# Nanobody substitutions against a single-stranded DNA-binding protein

The target is single-stranded DNA-binding protein from the Chryseobacterium group.

Target sequence: MSLRNKVTLIGHTGKEVEIFNYENGNKQATVSIATNDYYTKANGEKVEETQWHNLVAYGKTAEVMEKYMPKGKEIAIEGKLTYRSYDDKDGVKRMITEIRVEELVLLGSK

Starting nanobody, numbered sequentially along the chain: QVQLVESGGGLVQAGGSLRLSCAASGSVSRIFAIGWYRQAPGKQRELVAVIVRGRNELYADSVEGRSTISSDNAKNTVYLQLSSLKPEDTAVYYCNADTWSGGNDDDDYDYWGQGTQVTVSS

Predicted structure:
Amino acid sequence: MSLRNKVTLIGHTGKEVEIFNYENGNKQATVSIATNDYYTKANGEKVEETQWHNLVAYGKTAEVMEKYMPKGKEIAIEGKLTYRSYDDKDGVKRMITEIRVEELVLLGSK
Amino acid sequence: QVQLVESGGGLVQAGGSLRLSCAASGSVSRIFAIGWYRQAPGKQRELVAVIVRGRNELYADSVEGRSTISSDNAKNTVYLQLSSLKPEDTAVYYCNADTWSGGNDDDDYDYWGQGTQVTVSS
Repeated sequence: MSLRNKVTLIGHTGKEVEIFNYENGNKQATVSIATNDYYTKANGEKVEETQWHNLVAYGKTAEVMEKYMPKGKEIAIEGKLTYRSYDDKDGVKRMITEIRVEELVLLGSK
Repeated sequence: QVQLVESGGGLVQAGGSLRLSCAASGSVSRIFAIGWYRQAPGKQRELVAVIVRGRNELYADSVEGRSTISSDNAKNTVYLQLSSLKPEDTAVYYCNADTWSGGNDDDDYDYWGQGTQVTVSS
């Protein structure tokens, strides 16, 4: 296991995994995962913070996500941070942070 | 590298029950998901139930509430208990094992058994 680029997240998928099939037969899977953090303010008020993360996978990992990652499921993933850029419809360059999934575990019952 | 042997099929009356078994051998440590598909004559093969990493169970809507998948990891065997059987459950039932150890290992494939016939008579 390399510590150079390692991300571990536990959270819930927001929707069904989205699949894109390339012409050469390669497969890409994408889905977002929500992570929740909780803390209590000094006045006793409880706060929930939610962060959304973009998951991406290719090849066999994408097939596994397609087959076994249902919407709304609590999952644990391990992967690495990746960054890519694209030009939006107005020609403005945007950067997206993606976590390339390498391992996953389904948690809970449903 | 994974071999699957199904058993437990047969003829059963509507309303009855069957227990199917799938014994796995070979590179069983690489199995990420194992379970059952079925194919009726003239129809596409469809998922029935699968266990992911030996604990998470996924069921097709058509059999939810009427089926239970379970595993005996000491025997590398997965069981499908079918109950309240209907004539439309008649099909060849295939065991399927999907290997995946993380990443995109070229040695990760899915494997199929030979199938076992289940016939539900009215």

Every structure and binding outcome here comes from computation, not experiment.

## Step 1: G103R

Q: Binder Gly103, in CDR3, hydrogen-bonds through its backbone to the target's Thr61 and Glu102. What happens when it becomes arginine?

A: The variant is predicted to bind more tightly and becomes the working design. Arg103 trades those bonds for packing and a salt bridge with target Glu103, which gives up its bridge to binder Arg53. CDR2 also gains hydrogen bonds to the target's Lys73 and Tyr68. The new charge pairing probably helps, though this rearrangement may contribute.

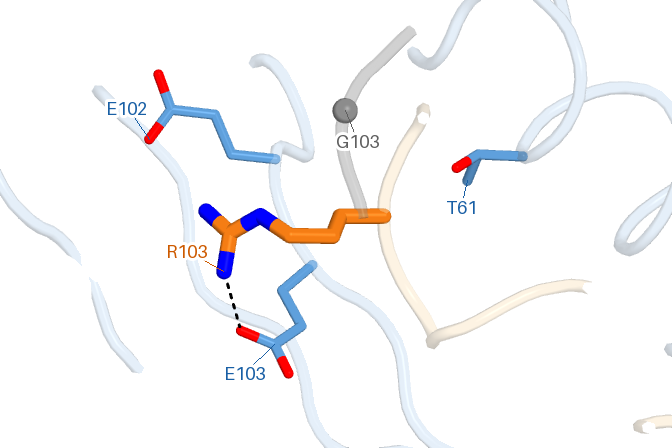
G103R with target Thr61, Glu102 and Glu103, showing the old side chain in gray, the new one in orange and target residues in blue. These views use one predicted model apiece and draw its polar contacts as dashes; the discussion ignores those that don't recur across predictions.

## Step 2: F32W, G102S, Y109M

Q: In CDR1, Phe32 rests against the target's Val64, Tyr68 and Leu106. In CDR3, Gly102 pairs backbones with target Leu104, and Tyr109 grazes target Lys60. How do tryptophan, serine and methionine fare in their places?

A: They rank far worse, and the working design stands. No reliable bound arrangement emerges, so contacts cannot say which substitution is responsible.

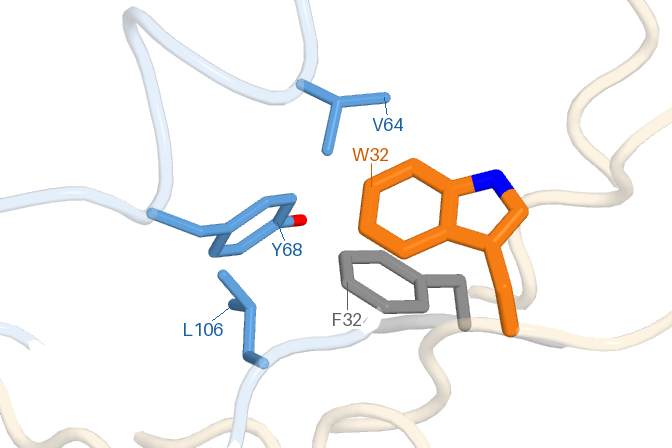
F32W with target Val64, Tyr68 and Leu106.

## Step 3: R53N, N56D, W100Y

Q: In CDR2, Arg53 now only brushes target Leu106, as Asn56 does target Ser109. In CDR3, Trp100 lies against the target's Lys60, Thr61, Val64 and Leu104, hydrogen-bonding to Thr61. What do asparagine, aspartate and tyrosine do here?

A: Computed binding goes up, and all three substitutions are carried forward. Binder Asn53 and Arg55 hydrogen-bond to the backbone of target Leu106, and Asp56 forms a salt bridge with target Lys73, while the CDR2 hydrogen bonds from step 1 disappear. Tyr100 keeps the tryptophan's contacts except Leu104, and binder Asp110 pairs with target Lys67. Better charge matching is a plausible reason, but no substitution can be credited alone.

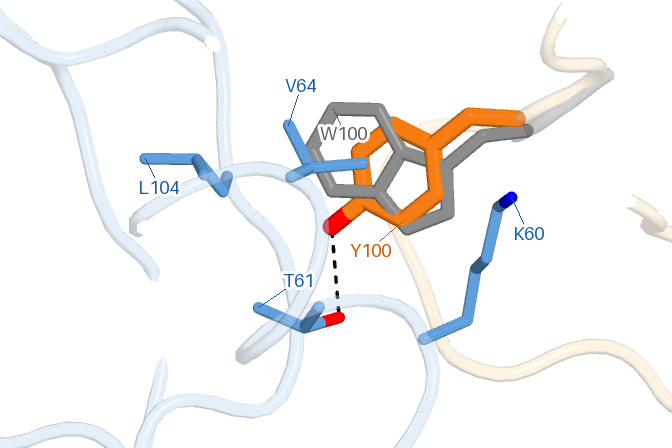
W100Y with target Lys60, Thr61, Val64 and Leu104.

## Step 4: D98G, N104D, D108E

Q: In CDR3, Asp98 forms salt bridges with the target's Lys60 and Lys67 and hydrogen-bonds to its Tyr68. Binder Asn104 bonds to the target backbone at Tyr58, Lys60 and Thr61, while binder Asp108 skims Lys60. What follows from glycine, aspartate and glutamate?

A: The modelled interaction gets far weaker, with no convincing placement, and the set is dropped. Possible causes include losing Asp98's charge and losing Asn104's amide, which can donate hydrogen bonds as aspartate cannot.

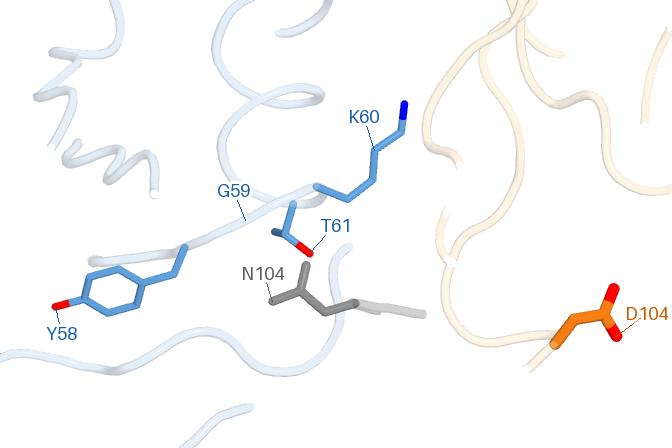
N104D, overlaid on the working design's pose, with target Tyr58, Gly59, Lys60 and Thr61.

## Step 5: T99N, Y100K, G102Y

Q: Binder Thr99 lightly touches target Lys60, Tyr100 covers the target helix at Lys60, Thr61 and Val64, and Gly102 bonds to target Leu104. Suppose they become asparagine, lysine and tyrosine?

A: This variant ranks far lower and is set aside. Its position on the target is uncertain, but a lysine near target Lys60 could be repelled, and tyrosine may not fit where glycine sits.

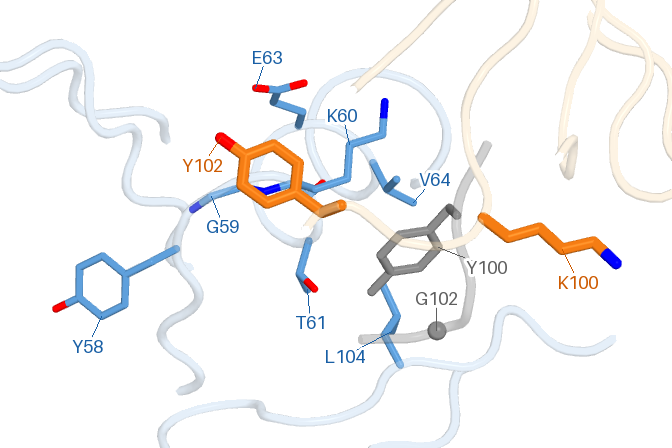
G102Y and Y100K, overlaid on the working design's pose, with target residues including Lys60, Thr61, Val64 and Leu104.

## Step 6: N53T, Y100N, R103T

Q: Binder Asn53 bonds to the backbone of target Leu106, Tyr100 sits on the helix, and Arg103 pairs with target Glu103. What comes of threonine, asparagine and threonine?

A: Computed binding goes down sharply, so none is kept. The nanobody shifts, and neither threonine holds a lasting contact. Asn100 hydrogen-bonds to the target's Lys60 and Glu63, but binder Asp98 loses its bridge to Lys60, and Gly102 lets go of target Leu104. The new contacts apparently cannot make up for those lost.

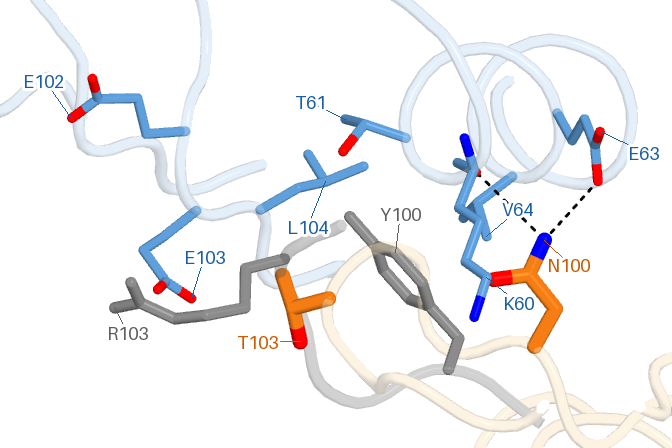
Y100N and R103T with target residues including Lys60, Thr61, Glu63 and Glu103.

## Step 7: G102F

Q: Binder Gly102 shares a backbone hydrogen bond with Leu104, on a target strand. What does phenylalanine do here on its own?

A: The design is predicted to bind far more weakly, finds no dependable pose and is discarded. Backbone pairing at this spot probably leaves little room for a side chain, or needs a conformation that favors glycine. Either would fit the serine and tyrosine variants too.

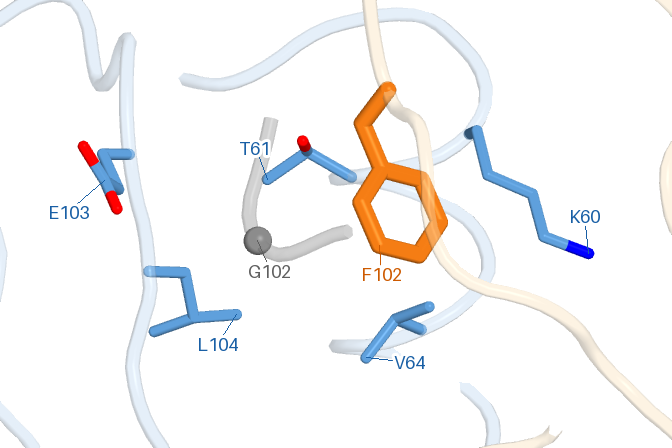
G102F, overlaid on the working design's pose, with target Lys60, Thr61, Val64, Glu103 and Leu104.

## Step 8: T99I, D106E, Y109E

Q: In CDR3, Thr99 and Tyr109 only graze target Lys60, and Asp106 has no regular target partner. How does the design respond to isoleucine at 99 and glutamate at the other two?

A: It ranks higher and becomes the working design. The backbone of Ile99 hydrogen-bonds to Lys60, Glu109 still just grazes it, and Glu106 remains unengaged, while binder Asp110 loses its bridge to target Lys67. These contacts explain the gain only partly. Isoleucine may steady the loop, and extra negative charge may suit the nearby lysine.

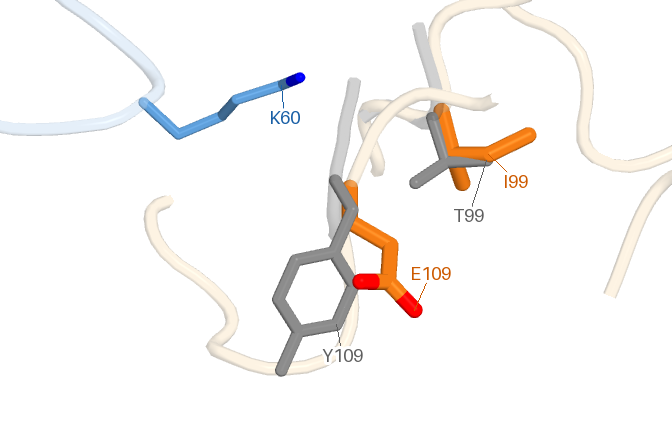
T99I and Y109E with target Lys60.

## Step 9: R55L, Y100Q, G102R

Q: In CDR2, Arg55 bonds to the backbone of target Leu106 but sits near the like charge of target Lys73. Binder Tyr100 and Gly102 hold the helix and strand. What about leucine, glutamine and arginine?

A: The working design stays, because this variant ranks far worse and cannot be placed reliably. Any relief from repulsion is probably outweighed by the loss of the ring, the glycine or Arg55's hydrogen bond.

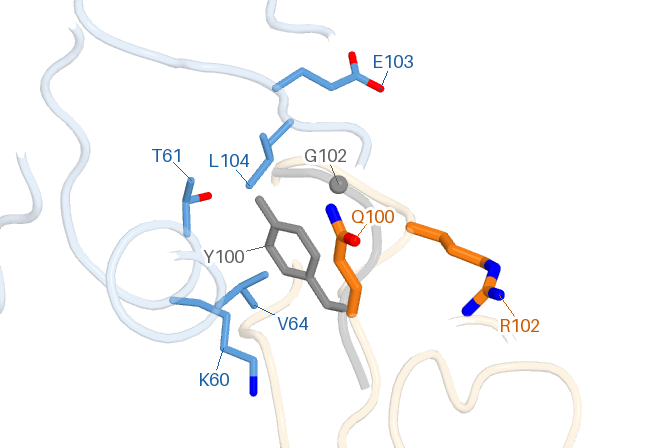
Y100Q and G102R, overlaid on the working design's pose, with target Lys60, Thr61, Val64, Glu103 and Leu104.

## Step 10: A33M

Q: Ala33, in CDR1, sets its methyl group against target Tyr68. What does the longer methionine bring?

A: The modelled interaction gets much weaker, and alanine is retained. With no trustworthy complex to inspect, crowding is the likely explanation, since binder Phe32, Val50, Val52, Leu58 and Asp98 already surround that tyrosine.

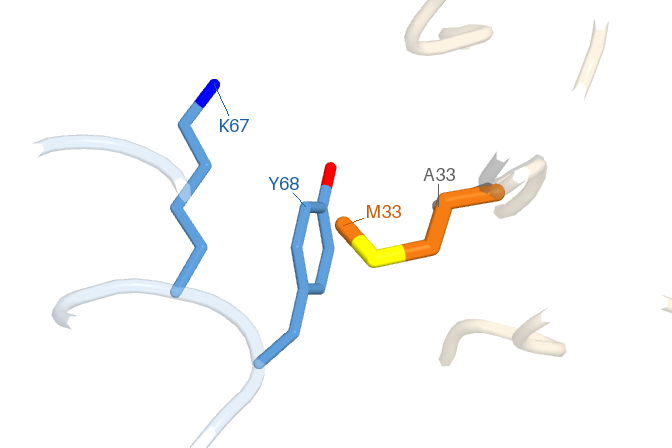
A33M, overlaid on the working design's pose, with target Lys67 and Tyr68.

## Step 11: A33S, I99V, R103K

Q: Binder Ala33 touches target Tyr68, Ile99's backbone bonds to target Lys60, and Arg103 bridges to target Glu103. How do their chemical relatives serine, valine and lysine compare?

A: They rank far lower, yield no clear binding mode and are not adopted. Serine adds polarity to a largely hydrophobic cluster, and lysine lacks arginine's broad guanidinium group, but the cause remains unresolved.

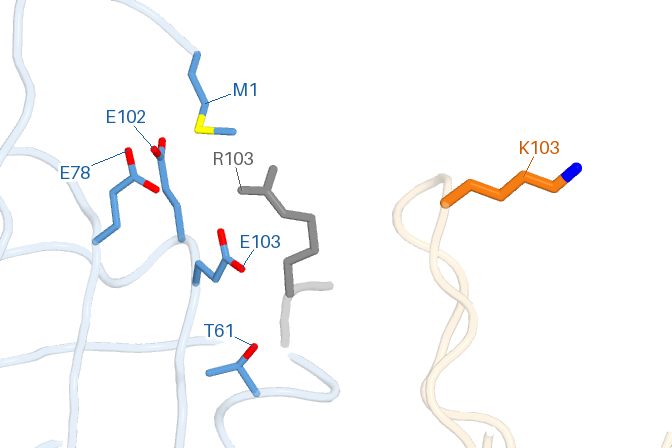
R103K, overlaid on the working design's pose, with target residues including Thr61, Glu102 and Glu103.

## Step 12: D98L

Q: Binder Asp98 pairs with the target's Lys60 and Lys67, and both touches and hydrogen-bonds to its Tyr68. What if leucine, similar in shape but nonpolar, takes over?

A: Computed binding goes down, so aspartate stays. Leu98 rests against Lys60 and Tyr68 without the polar bonds. Binder Tyr37 and Asp110 pick up bonds to Tyr68 and Lys60 respectively, while binder Phe32 and Ile99 lose their contacts with them. This suggests that the carboxylate supplies something packing cannot.

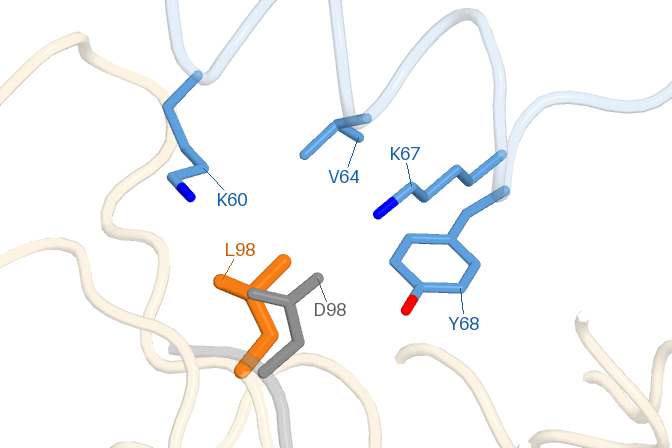
D98L with target Lys60, Val64, Lys67 and Tyr68.

## Step 13: A33I, N104L, D108Y

Q: Binder Ala33 meets target Tyr68, Asn104 bonds to backbone at the start of the target helix, and Asp108 brushes target Lys60. Where do isoleucine, leucine and tyrosine lead?

A: The variant is predicted to bind much more weakly and is left behind, its pose unresolved. Isoleucine may crowd Tyr68, and leucine cannot reproduce the amide's hydrogen bonds, though neither effect is isolated.

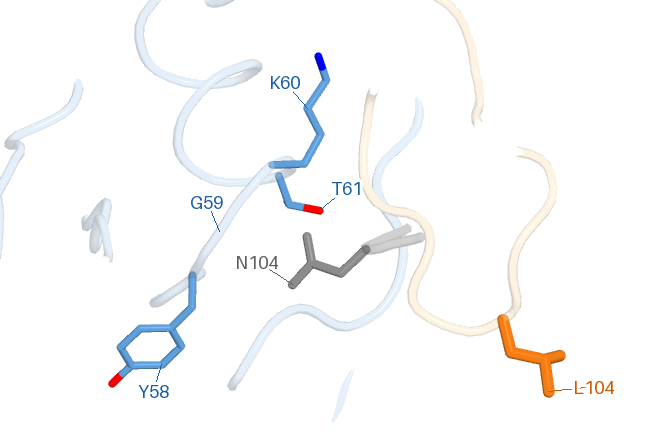
N104L, overlaid on the working design's pose, with target Tyr58, Gly59, Lys60 and Thr61.

## Step 14: Y100T

Q: Binder Tyr100 lies across the target's Lys60, Thr61 and Val64 and hydrogen-bonds to Thr61. What happens with threonine, which also carries a hydroxyl?

A: Computed binding drops steeply, no credible pose remains, and tyrosine is kept. Threonine is probably too short to cover the helix. A need for a large aromatic ring would fit every variant tried here, including the original tryptophan.

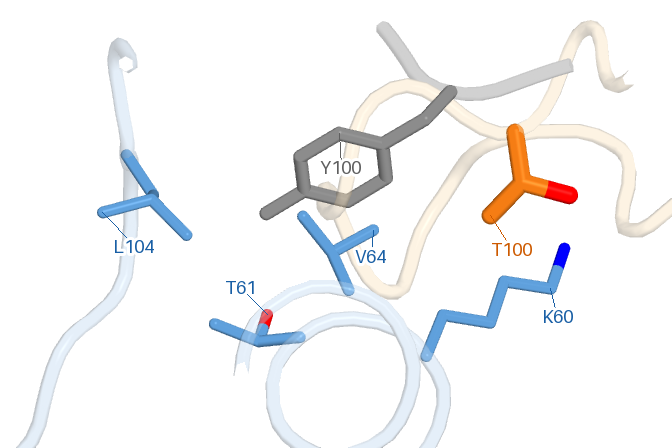
Y100T with target Lys60, Thr61, Val64 and Leu104.

## Step 15: L58M, D98Q, Y100I

Q: Leu58, in CDR2, leans on target Tyr68, binder Asp98 pairs with the helix lysines, and Tyr100 packs alongside. How do methionine, glutamine and isoleucine perform?

A: They rank far worse, leaving the working design unchanged. No well-defined complex shows why, but glutamine removes a charge that step 12 suggests is useful, and isoleucine lacks a ring's reach.

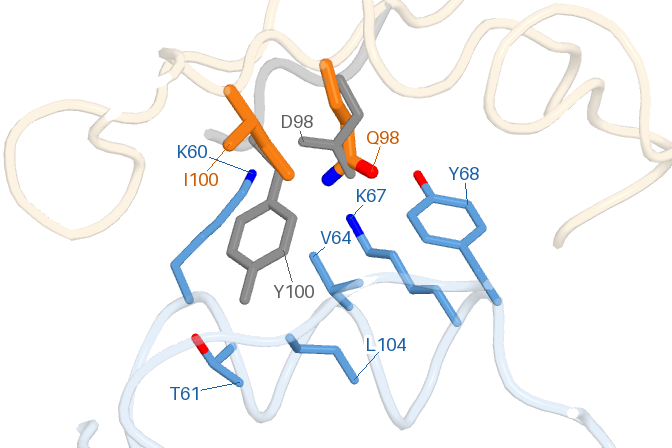
Y100I and D98Q, overlaid on the working design's pose, with target residues including Lys60, Val64, Lys67 and Tyr68.

## Step 16: F32M, V52E, N104W

Q: Binder Phe32 contacts the target's Val64, Tyr68 and Leu106, Val52 in CDR2 also meets Tyr68, and Asn104 bonds to the start of the helix. What do methionine, glutamate and tryptophan change?

A: The modelled interaction gets far weaker, with no settled placement, and the set is dropped. Burying a charge beside Tyr68 or forcing a bulky ring into Asn104's site could each be costly, as could losing Phe32.

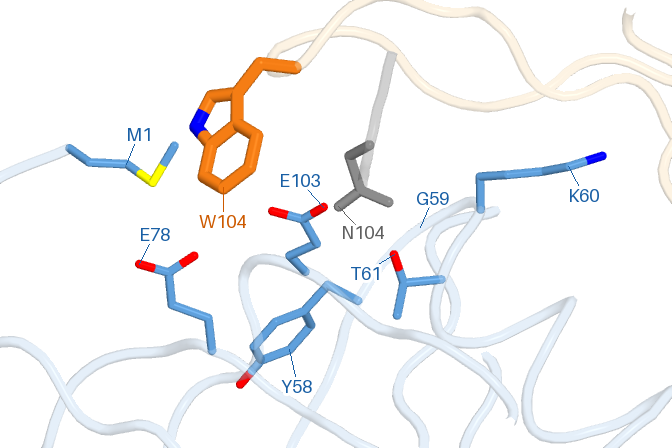
N104W, overlaid on the working design's pose, with target residues including Tyr58, Gly59, Lys60 and Thr61.

## The final design: R53N, N56D, T99I, W100Y, G103R, D106E, Y109E

The best design combines steps 1, 3 and 8. It ranks far better than the start, and its interface is predicted with moderate confidence.

Final sequence: QVQLVESGGGLVQAGGSLRLSCAASGSVSRIFAIGWYRQAPGKQRELVAVIVNGRDELYADSVEGRSTISSDNAKNTVYLQLSSLKPEDTAVYYCNADIYSGRNDEDDEDYWGQGTQVTVSS

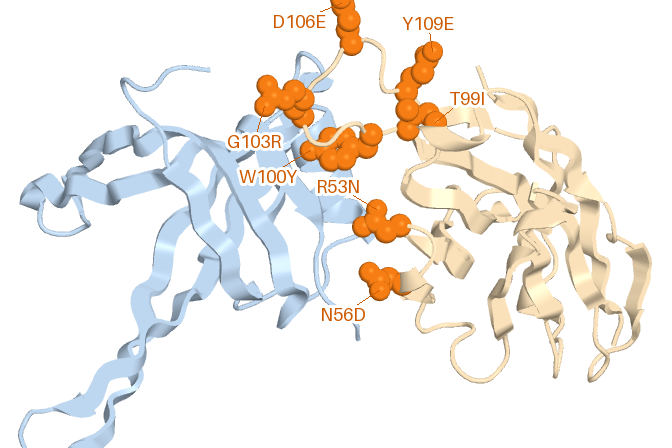
The whole final complex, with the target pale blue, the binder pale orange and side chains that differ from the start as orange spheres.

## What this target wants from a binder

Around target Tyr68, the predictions favor a snug hydrophobic cluster of binder Phe32, Ala33, Val50, Val52 and Leu58, with position 33 kept small. Along the same helix, they favor aspartate at binder position 98 for the target's Lys60 and Lys67, and an aromatic ring at 100. At the neighboring strand, they favor glycine at 102 against target Leu104 and arginine at 103 against target Glu103.

Less certain, because they are changed only in groups, are binder Asn104 at the start of the helix, Asn53 and Asp56 facing the target's Leu106 and Lys73, and Ile99 beside its Lys60.

The clearest things to avoid, each lowering computed binding on its own, are bulk at binder position 33 or 102, a small residue at 100 and a nonpolar replacement for Asp98.